# Design review: a minibinder against a TetR family C-terminal domain

The surface covered by the binder was mostly helical, with nonpolar and aromatic side chains lying among arginines and acidic residues. It belonged to a TetR family transcriptional regulator C-terminal domain-containing protein from Streptomyces, and the sequence used may represent just one domain.

Target sequence: MDKALTEESDPRTGFARMLHEAATAYTDPGHPAGCLVITAATNYSTLTADIEQDLRERRRANVRSFETRLEDARSRGSLGKDTDTRALAVYFAAVVQGMSQQARDGATTEELRRVAEFAMTVWPPSSAS

Starting minibinder, 63 residues: SLKNLTKRQKEVLWEAYQFALETLGSEGLANFLSEDDIVDYAKENADEFIEEYGVDPEEVFNQ

Modelled complex:
């Protein structure tokens, strides 16, 4: 699960952090030397016949987790009460997927950070002045 | 887009997913890669992939 969404108490900050981390990870992927590494090797041989479905289900689960966090943001007043949190969850998923494709096509970290900043404009400022 | 994958291609795709996960360090980010990107990660790092998994992704995914 994405640490940005679970560690940040403020949902807006969590999504912004997630997108900025994606910009770095997709353009300059680290190697696992000394990092947190999750090895789930024992399960994949049993699931290989359905990998396409498994990956689709994993992506859908990520979208549902986005939706849940956005519902929390709406309940806190960080998003408007009429916000379509499902559509917004799909929007953020599309942004992340698009960032990975753009990185493969040669986009730089700086360009993807600008994408992250632009994407976050969908989230209105929390204070009215 | 990859379509009509053989059983062996599916097995190697799962290994390629694990390789991408290790490279990115985030399950959430790895899950949003397309299958084509997952395969490309393995192909672009084929020497390391072969060393770890014993399979050449170019041979598996080039028909």
């Amino acid at each position: 699960m994405d640490k940005a969404l679970t560690e940040e108490s403020d949902p807006r900050t969590g999504f912004a952090r997630m997108l900025h981390e994606a910009a770095t990870a997709y353009t300059d992927p680290g190697h696992p030397a000394g990092c947190l590494v999750i090895t789930a090797a024992t399960n994949y041989s049993t699931l290989t016949a359905d990998i396409e479905q498994d990956l689709r289900e994993r992506r859908r689960a990520n979208v549902r987790s986005f939706e849940t966090r956005l519902e929390d943001a709406r309940s806190r007043g960080s998003l408007g009460k009429d916000t379509d949190t499902r559509a917004l969850a799909v929007y953020f998923a599309a942004v992340v997927q698009g960032m990975s494709q753009q990185a493969r096509d040669g986009a730089t970290t700086e360009e993807l950070r600008r994408v992250a900043e632009f994407a976050m404009t969908v989230w209105p400022p929390s204070s009215a002045s | 887009s990859l379509k009509n994958l053989t059983k062996r291609q599916k097995e190697v795709l799962w290994e390629a997913y694990q390789f991408a996960l290790e490279t990115l360090g985030s399950e959430g980010l790895a899950n949003f890669l397309s299958e084509d990107d997952i395969v490309d990660y393995a192909k672009e790092n084929a020497d390391e992939f072969i060393e770890e998994y014993g399979v050449d992704p170019e041979e598996v995914f080039n028909q």

All structures and outcomes described here were computed predictions, and none came from an experiment.

At the start, the binder's first helix lay against target Tyr44, Ile51 and Leu55. Its second helix reached target Tyr26, Arg58 and the area around Phe66 and Val96, while its third met target Arg104. Each new design was made from the best one so far, called the working design, and compared with it.

## The first helix and its neighbors

Applied together, p.Trp14Phe and p.Leu29Glu were predicted to be detrimental to binding. Binder Trp14 had rested on target Tyr44 and Ile51, and binder Leu29 on target Ala22 and Tyr26. The mutant could not be placed reliably. A smaller ring or a charge in a nonpolar site could each have been responsible.

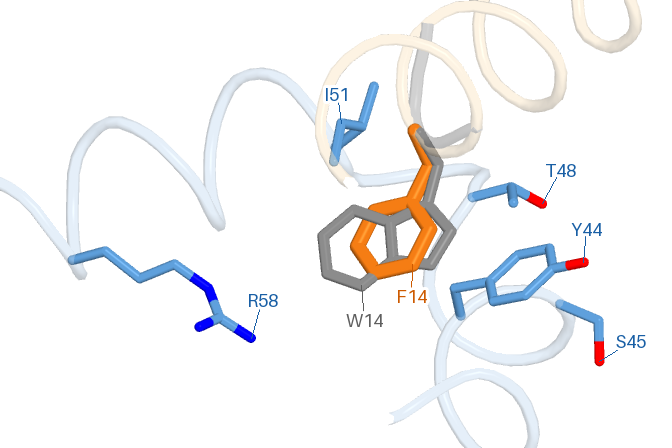
The p.Trp14Phe mutation is overlaid on the earlier pose, with the old side chain gray, the new one orange, and target residues including Tyr44 and Ile51 blue. The close-ups each come from a single predicted structure, whose polar contacts are dashed; some don't hold up in repeat predictions, and the text doesn't count them.

The pair p.Lys10Arg and p.Ile38Phe rendered the binder less potent in the prediction. Binder Lys10 had hydrogen-bonded to the backbone of target Ala49 and touched Ile51, while binder Ile38 had grazed target Leu55. Both replacements were bulkier, but without a dependable pose, crowding remained a guess.

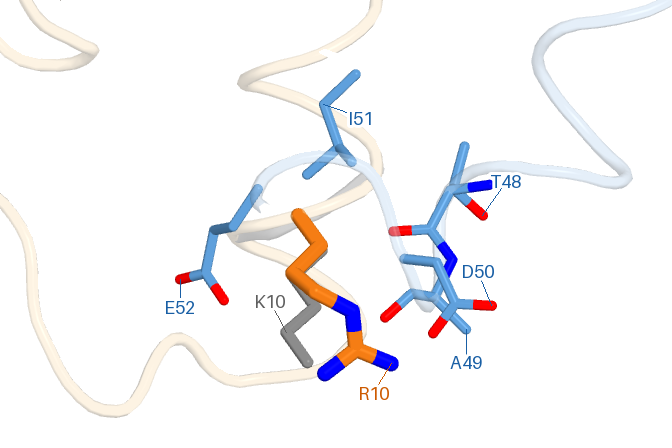
The p.Lys10Arg mutation is overlaid near target Ala49, Ile51 and Glu52.

The p.Gly28Leu mutation seemed to help predicted binding, and it entered the working design. In the binder's second helix, Gly28 had only brushed target Asn62. Leucine reached target Met18 and Phe66, and its backbone hydrogen-bonded to target Asp2 and Asn62. It probably filled nonpolar space that glycine had left empty.

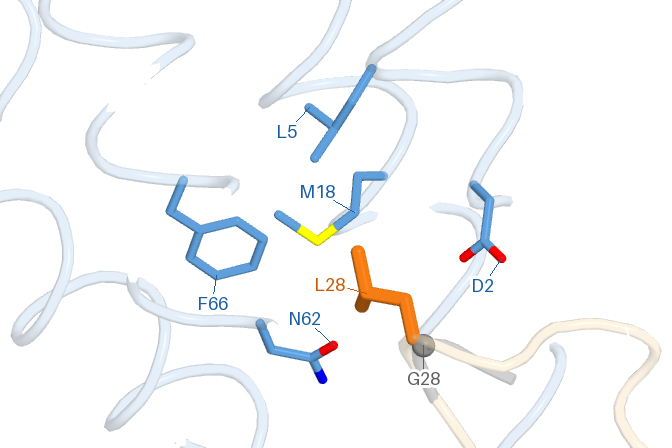
The p.Gly28Leu mutation is shown with target Asp2, Met18, Asn62 and Phe66.

## The second helix and its flanking loops

Together, p.Tyr17Leu, p.Leu28Phe and p.Glu44Asp were predicted to be highly detrimental. No trustworthy pose emerged. Binder Tyr17 had leaned on target Leu55, whereas binder Glu44 had no lasting partner. Phenylalanine may have fitted poorly where leucine met target Met18 and Phe66, although losing the tyrosine ring was also a plausible cause.

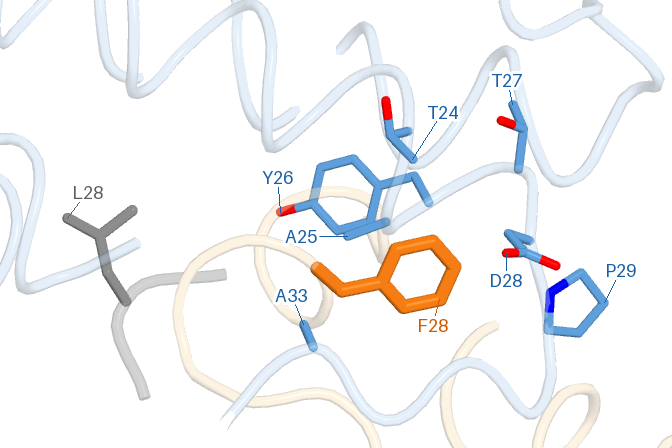
The p.Leu28Phe mutation is overlaid near target Ala25, Tyr26 and Pro29.

Combining p.Leu24Ile, p.Leu28Gly and p.Glu35Leu left the binder far less potent in the prediction, with its placement uncertain. Binder Leu24 had contacted target Ala25 and Tyr26, and binder Glu35 had lain against target Glu52 and Leu55. Undoing the helpful leucine at binder position 28 probably contributed, but its share could not be separated.

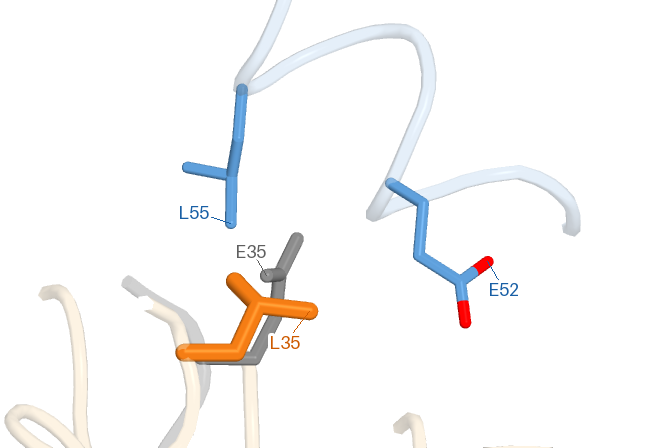
The p.Glu35Leu mutation is overlaid beside target Glu52 and Leu55.

The p.Gly25Pro and p.Glu27Asn mutations seemed to hurt predicted binding badly, and no convincing complex formed. Binder Glu27 had made a salt bridge with target Arg58, despite sitting near the like charge of target Asp2. Binder Gly25 had no steady contact. Proline may have strained that loop, or the lost charge may have mattered.

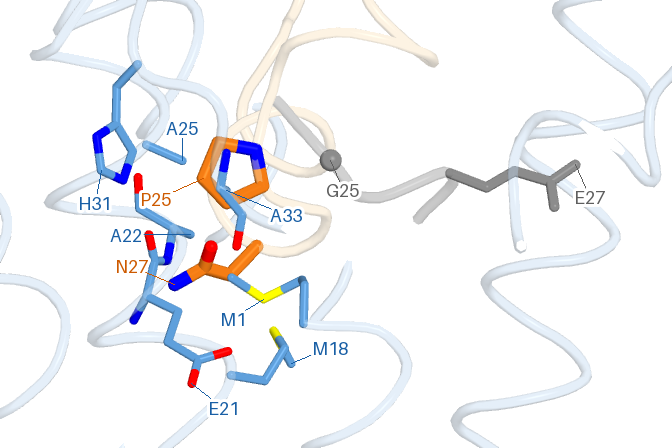
The p.Glu27Asn and p.Gly25Pro mutations are overlaid near target Met1, Glu21 and Ala25.

Applied to the working design, p.Leu28Ala, p.Phe32Tyr and p.Ser34Tyr were predicted to be very damaging. Binder Phe32 had nestled among target Arg59, Asn62, Phe66, Ala93, Val96 and Gln97, while binder Ser34 had no regular partner. The new pose was unresolved. An added hydroxyl may have suited that pocket poorly, and alanine would offer target Met18 and Phe66 less surface than leucine.

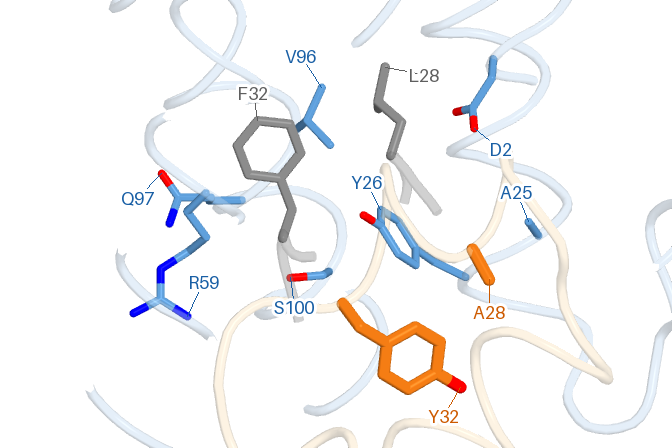
The p.Phe32Tyr and p.Leu28Ala mutations are overlaid near target Tyr26, Arg59, Val96 and Gln97.

On its own, p.Asn31Gln lowered the binder's expected potency. Glutamine kept asparagine's contact with target Arg58 and added a hydrogen bond to target Asn62, against which binder Leu28 now also packed. Elsewhere, binder Glu22 lost touch with target Leu36. The contacts did not clearly explain the decline, and an extra hydrogen bond was no guarantee of improvement.

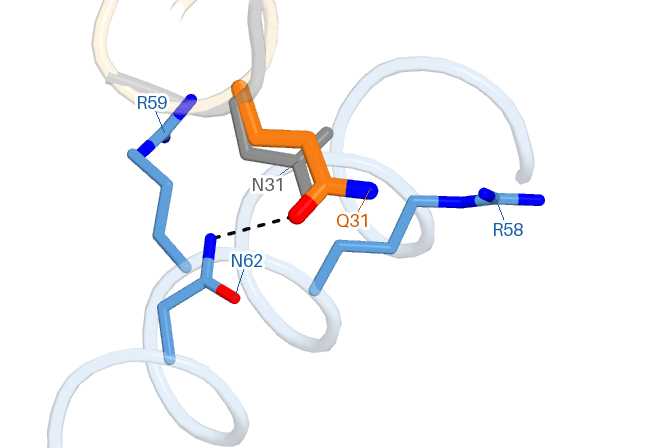
The p.Asn31Gln mutation is shown with target Arg58, Arg59 and Asn62.

The loop mutations p.Leu5Ile, p.Ser26Asp and p.Leu33Met seemed to hurt modelled binding severely, and the binder took a different pose. Its residue 26 exchanged a hydrogen bond to target Asp2 for one to the backbone of target Met1. Binder residue 33 left target Tyr26 and only skimmed Leu36 and Leu55, while binder residue 5 moved its faint contact from target Glu52 to Thr48. These shifts could have been causes or consequences of the movement.

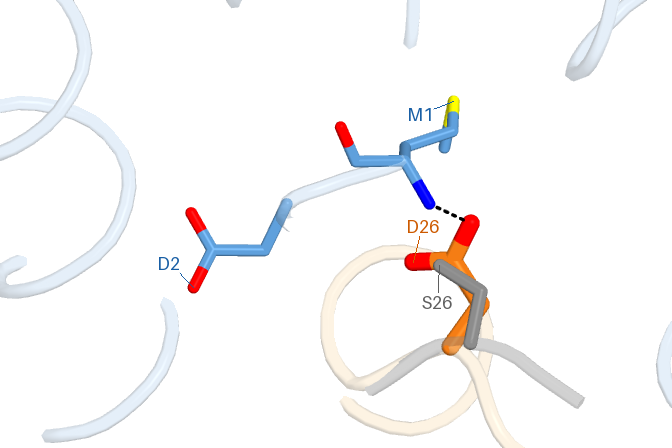
The p.Ser26Asp mutation is shown beside target Met1 and Asp2.

By itself, p.Phe32Ile was predicted to be detrimental. The pose changed, and isoleucine lay against target Tyr26, with a backbone hydrogen bond to target Arg104, instead of occupying phenylalanine's pocket. Being nonpolar was apparently not enough, perhaps because a short, branched side chain could not stand in for a flat ring.

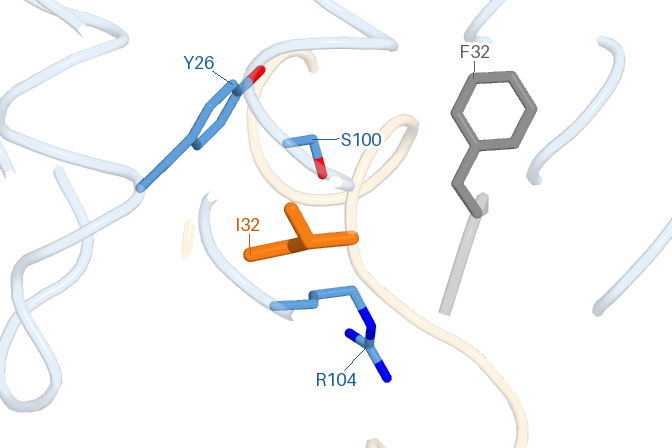
The p.Phe32Ile mutation is shown near target Tyr26, Ser100 and Arg104, with the old binder laid onto the new pose.

## Around target Arg104 and Tyr26

The combination of p.Asp36Glu, p.Asp37Ala and p.Glu58Trp rendered the binder far more potent in the prediction, and all were carried forward. Binder Asp37 had formed a salt bridge with target Arg104 and a hydrogen bond to Ser100; alanine kept only the packing against that arginine. Binder Glu36 now grazed the same arginine, and binder position 58 still had no steady contact. Elsewhere, binder Glu22 moved from target Leu36 to Pro32, and binder Glu48 gained a hydrogen bond to target His31.

Alanine favors helices more than aspartate does and may have steadied the binder's third helix. However, no mutation was isolated, and the contacts alone did not explain so large a gain.

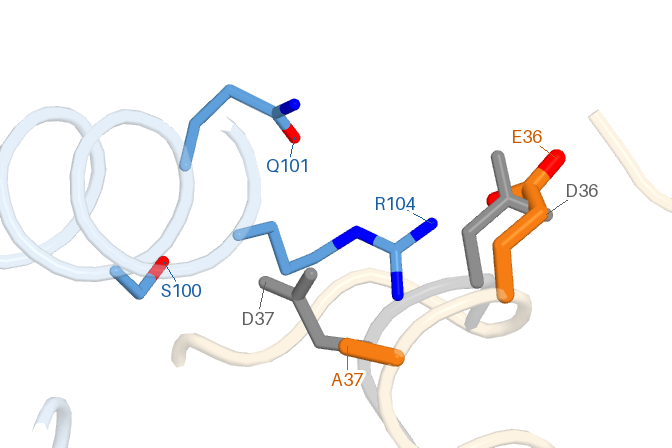
The p.Asp37Ala and p.Asp36Glu mutations are shown with target Ser100, Gln101 and Arg104.

The p.Leu29Trp and p.Ala37Arg mutations seemed to hurt predicted binding greatly, leaving no reliable pose. Binder Leu29 had fitted against target Ala22 and Tyr26, with a backbone hydrogen bond to the latter, and binder Ala37 had touched target Arg104. Tryptophan may have been too large, and the new arginine may have been repelled by the target's.

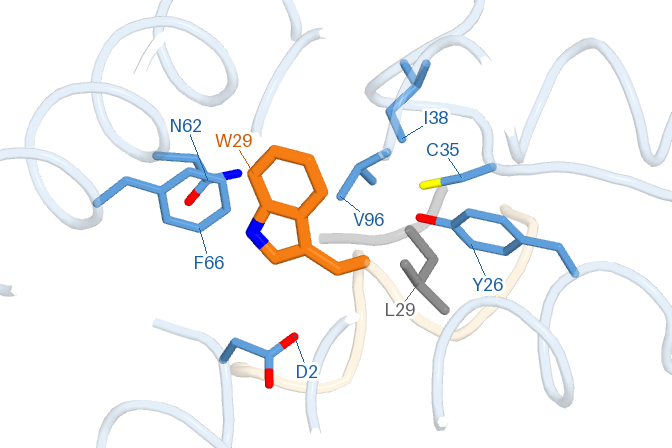
The p.Leu29Trp mutation is shown among target Tyr26, Asn62, Phe66 and Val96.

Introduced together, p.Glu11Asp and p.Leu29Met were predicted to be strongly detrimental, and the binder could not be positioned with confidence. Binder Glu11 had no persistent contact, so suspicion fell on replacing leucine with flexible methionine beside target Ala22 and Tyr26. Aspartate could also have weakened the binder's first helix.

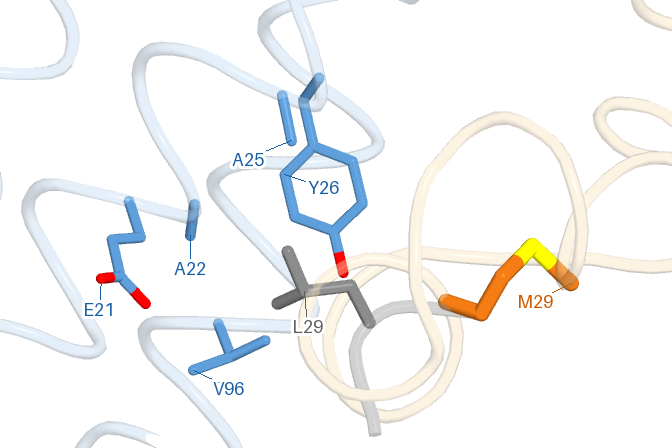
The p.Leu29Met mutation is overlaid near target Ala22, Ala25 and Tyr26.

## From the rim to the central pocket

With p.Tyr17Met and p.Thr23Asp, the binder was expected to be much less potent. Its Tyr17 had covered target Leu55 and its Thr23 had met target Pro29, but the mutant found no credible pose. Removing an aromatic face or placing a charge beside proline might have loosened the first helix's hold.

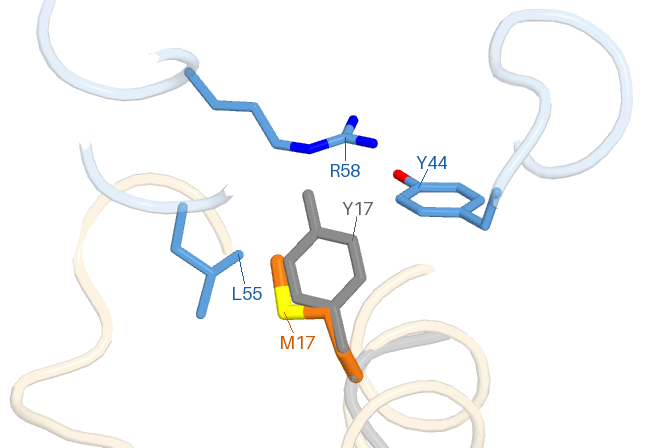
The p.Tyr17Met mutation is overlaid near target Tyr44, Leu55 and Arg58.

The p.Asn45Gln mutation seemed to hurt computed binding sharply. Binder Asn45, in a loop, had made only glancing contact with target His31, yet the glutamine design had no dependable placement. That contact did not explain the loss. Asparagine may have supported a loop shape that glutamine adopted less readily.

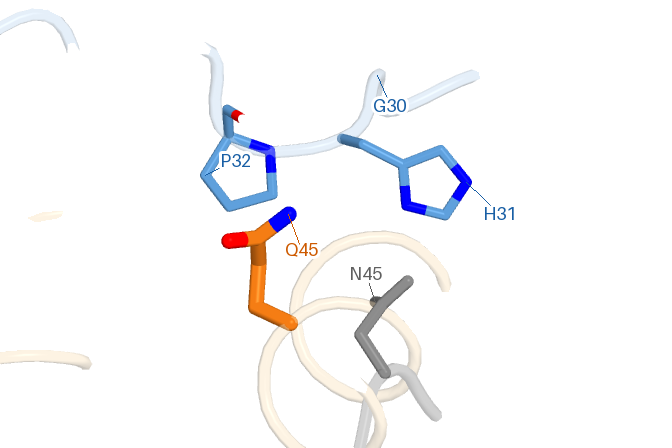
The p.Asn45Gln mutation is overlaid near target Gly30, His31 and Pro32.

Applied to the binder, p.Leu21Ile and p.Asn62Gly were predicted to be beneficial, and both joined the working design. Neither position, one in the first helix and one near the C terminus, touched the target consistently before or after. The contacts offered no explanation, though an effect on the binder's own fold was possible.

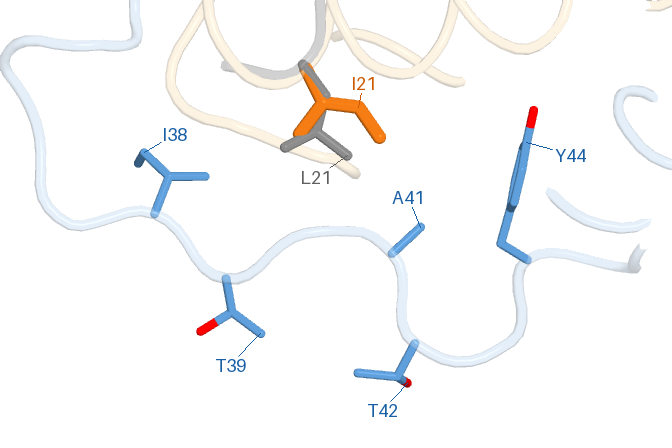
The p.Leu21Ile mutation is shown with target Ile38, Ala41 and Tyr44.

Together, p.Ser1His, p.Leu2Lys and p.Asp40Tyr reduced the binder's predicted potency. Tyrosine still lay against target Arg104 but lacked aspartate's salt bridge, a plausible cause that was not tested alone. Binder position 1 remained without a partner, and position 2 lost a faint contact with target Glu52. Binder Glu35 also ceased to sit near that like charge, which did not rescue the design.

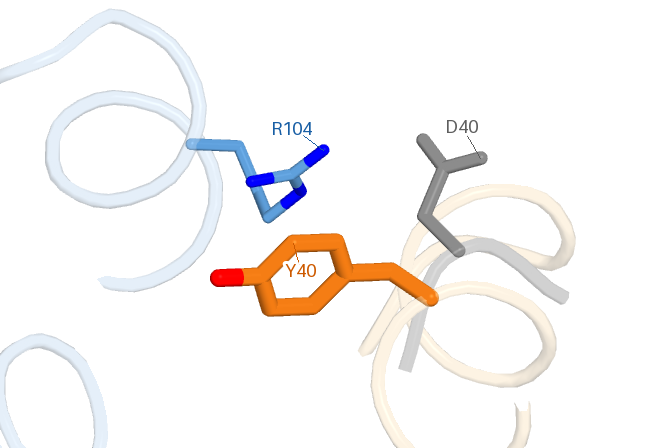
The p.Asp40Tyr mutation is shown beside target Arg104.

The p.Ile38Met mutation seemed to do essentially nothing for predicted binding and was not kept. From the third helix, methionine packed against target Leu55, which isoleucine had scarcely reached, and binder Thr23 gained a backbone-to-backbone hydrogen bond with target Gly30. The cost of ordering a flexible side chain may have offset these gains.

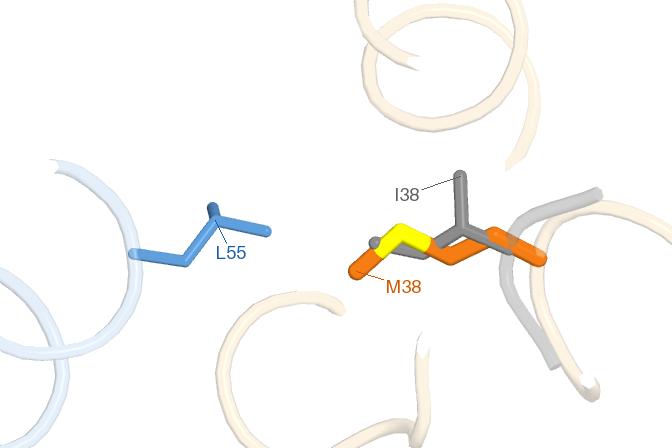
The p.Ile38Met mutation is shown beside target Leu55.

Applied alone, p.Phe32Asn was predicted to be highly detrimental. Asparagine still touched target Val96 and Gln97 and hydrogen-bonded to Tyr26, but it lost the ring's contacts with target Arg59, Asn62, Phe66 and Ala93. New packing of binder Glu11, Trp14 and Glu35 against target Leu47, Arg58 and Ile51, respectively, did not compensate. The small polar side chain probably left the pocket underfilled.

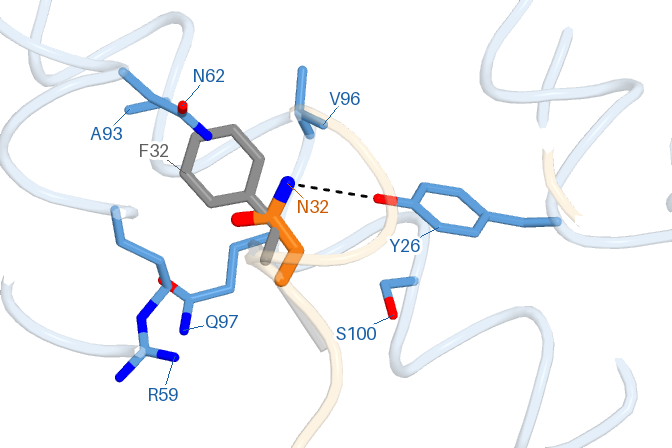
The p.Phe32Asn mutation is shown among target Tyr26, Phe66, Val96 and Gln97.

## The whole interface

The best design carried p.Leu21Ile, p.Gly28Leu, p.Asp36Glu, p.Asp37Ala, p.Glu58Trp and p.Asn62Gly. It was predicted to bind far better than the starting design, and its interface was modelled with confidence.

Final sequence: SLKNLTKRQKEVLWEAYQFAIETLGSELLANFLSEEAIVDYAKENADEFIEEYGVDPWEVFGQ

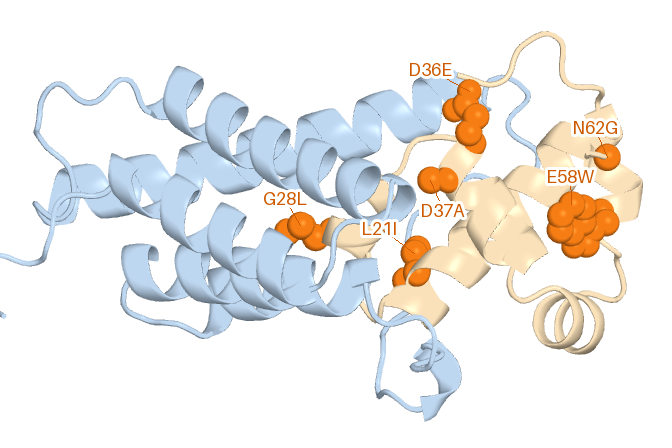
The final complex is shown with the target pale blue, the binder pale orange, and side chains that differ from the start as orange spheres.

The predictions favored a nonpolar core on the binder's second helix: Leu28 against target Met18 and Phe66, Leu29 against target Ala22 and Tyr26, and Phe32 in the pocket lined by target Phe66, Ala93 and Val96. Single mutations supported the choices at positions 28 and 32, whereas the case for Leu29 rested on combinations.

Around that core, the favored design kept aromatic binder residues, Trp14 over target Tyr44 and Ile51 and Tyr17 over target Leu55 and Arg58. Acidic binder Glu27 and Asp40 paired with target Arg58 and Arg104, respectively. Binder Glu36, Ala37 and Trp58 were favored only as a set, as were Ile21 and Gly62.

The predictions argued against smaller or polar replacements for binder Phe32 and against lengthening binder Asn31 or Asn45 to glutamine. Less directly, they disfavored charge, extra bulk or flexibility at binder position 29, a positive charge facing target Arg104, and removal of the acids at binder positions 27 and 40.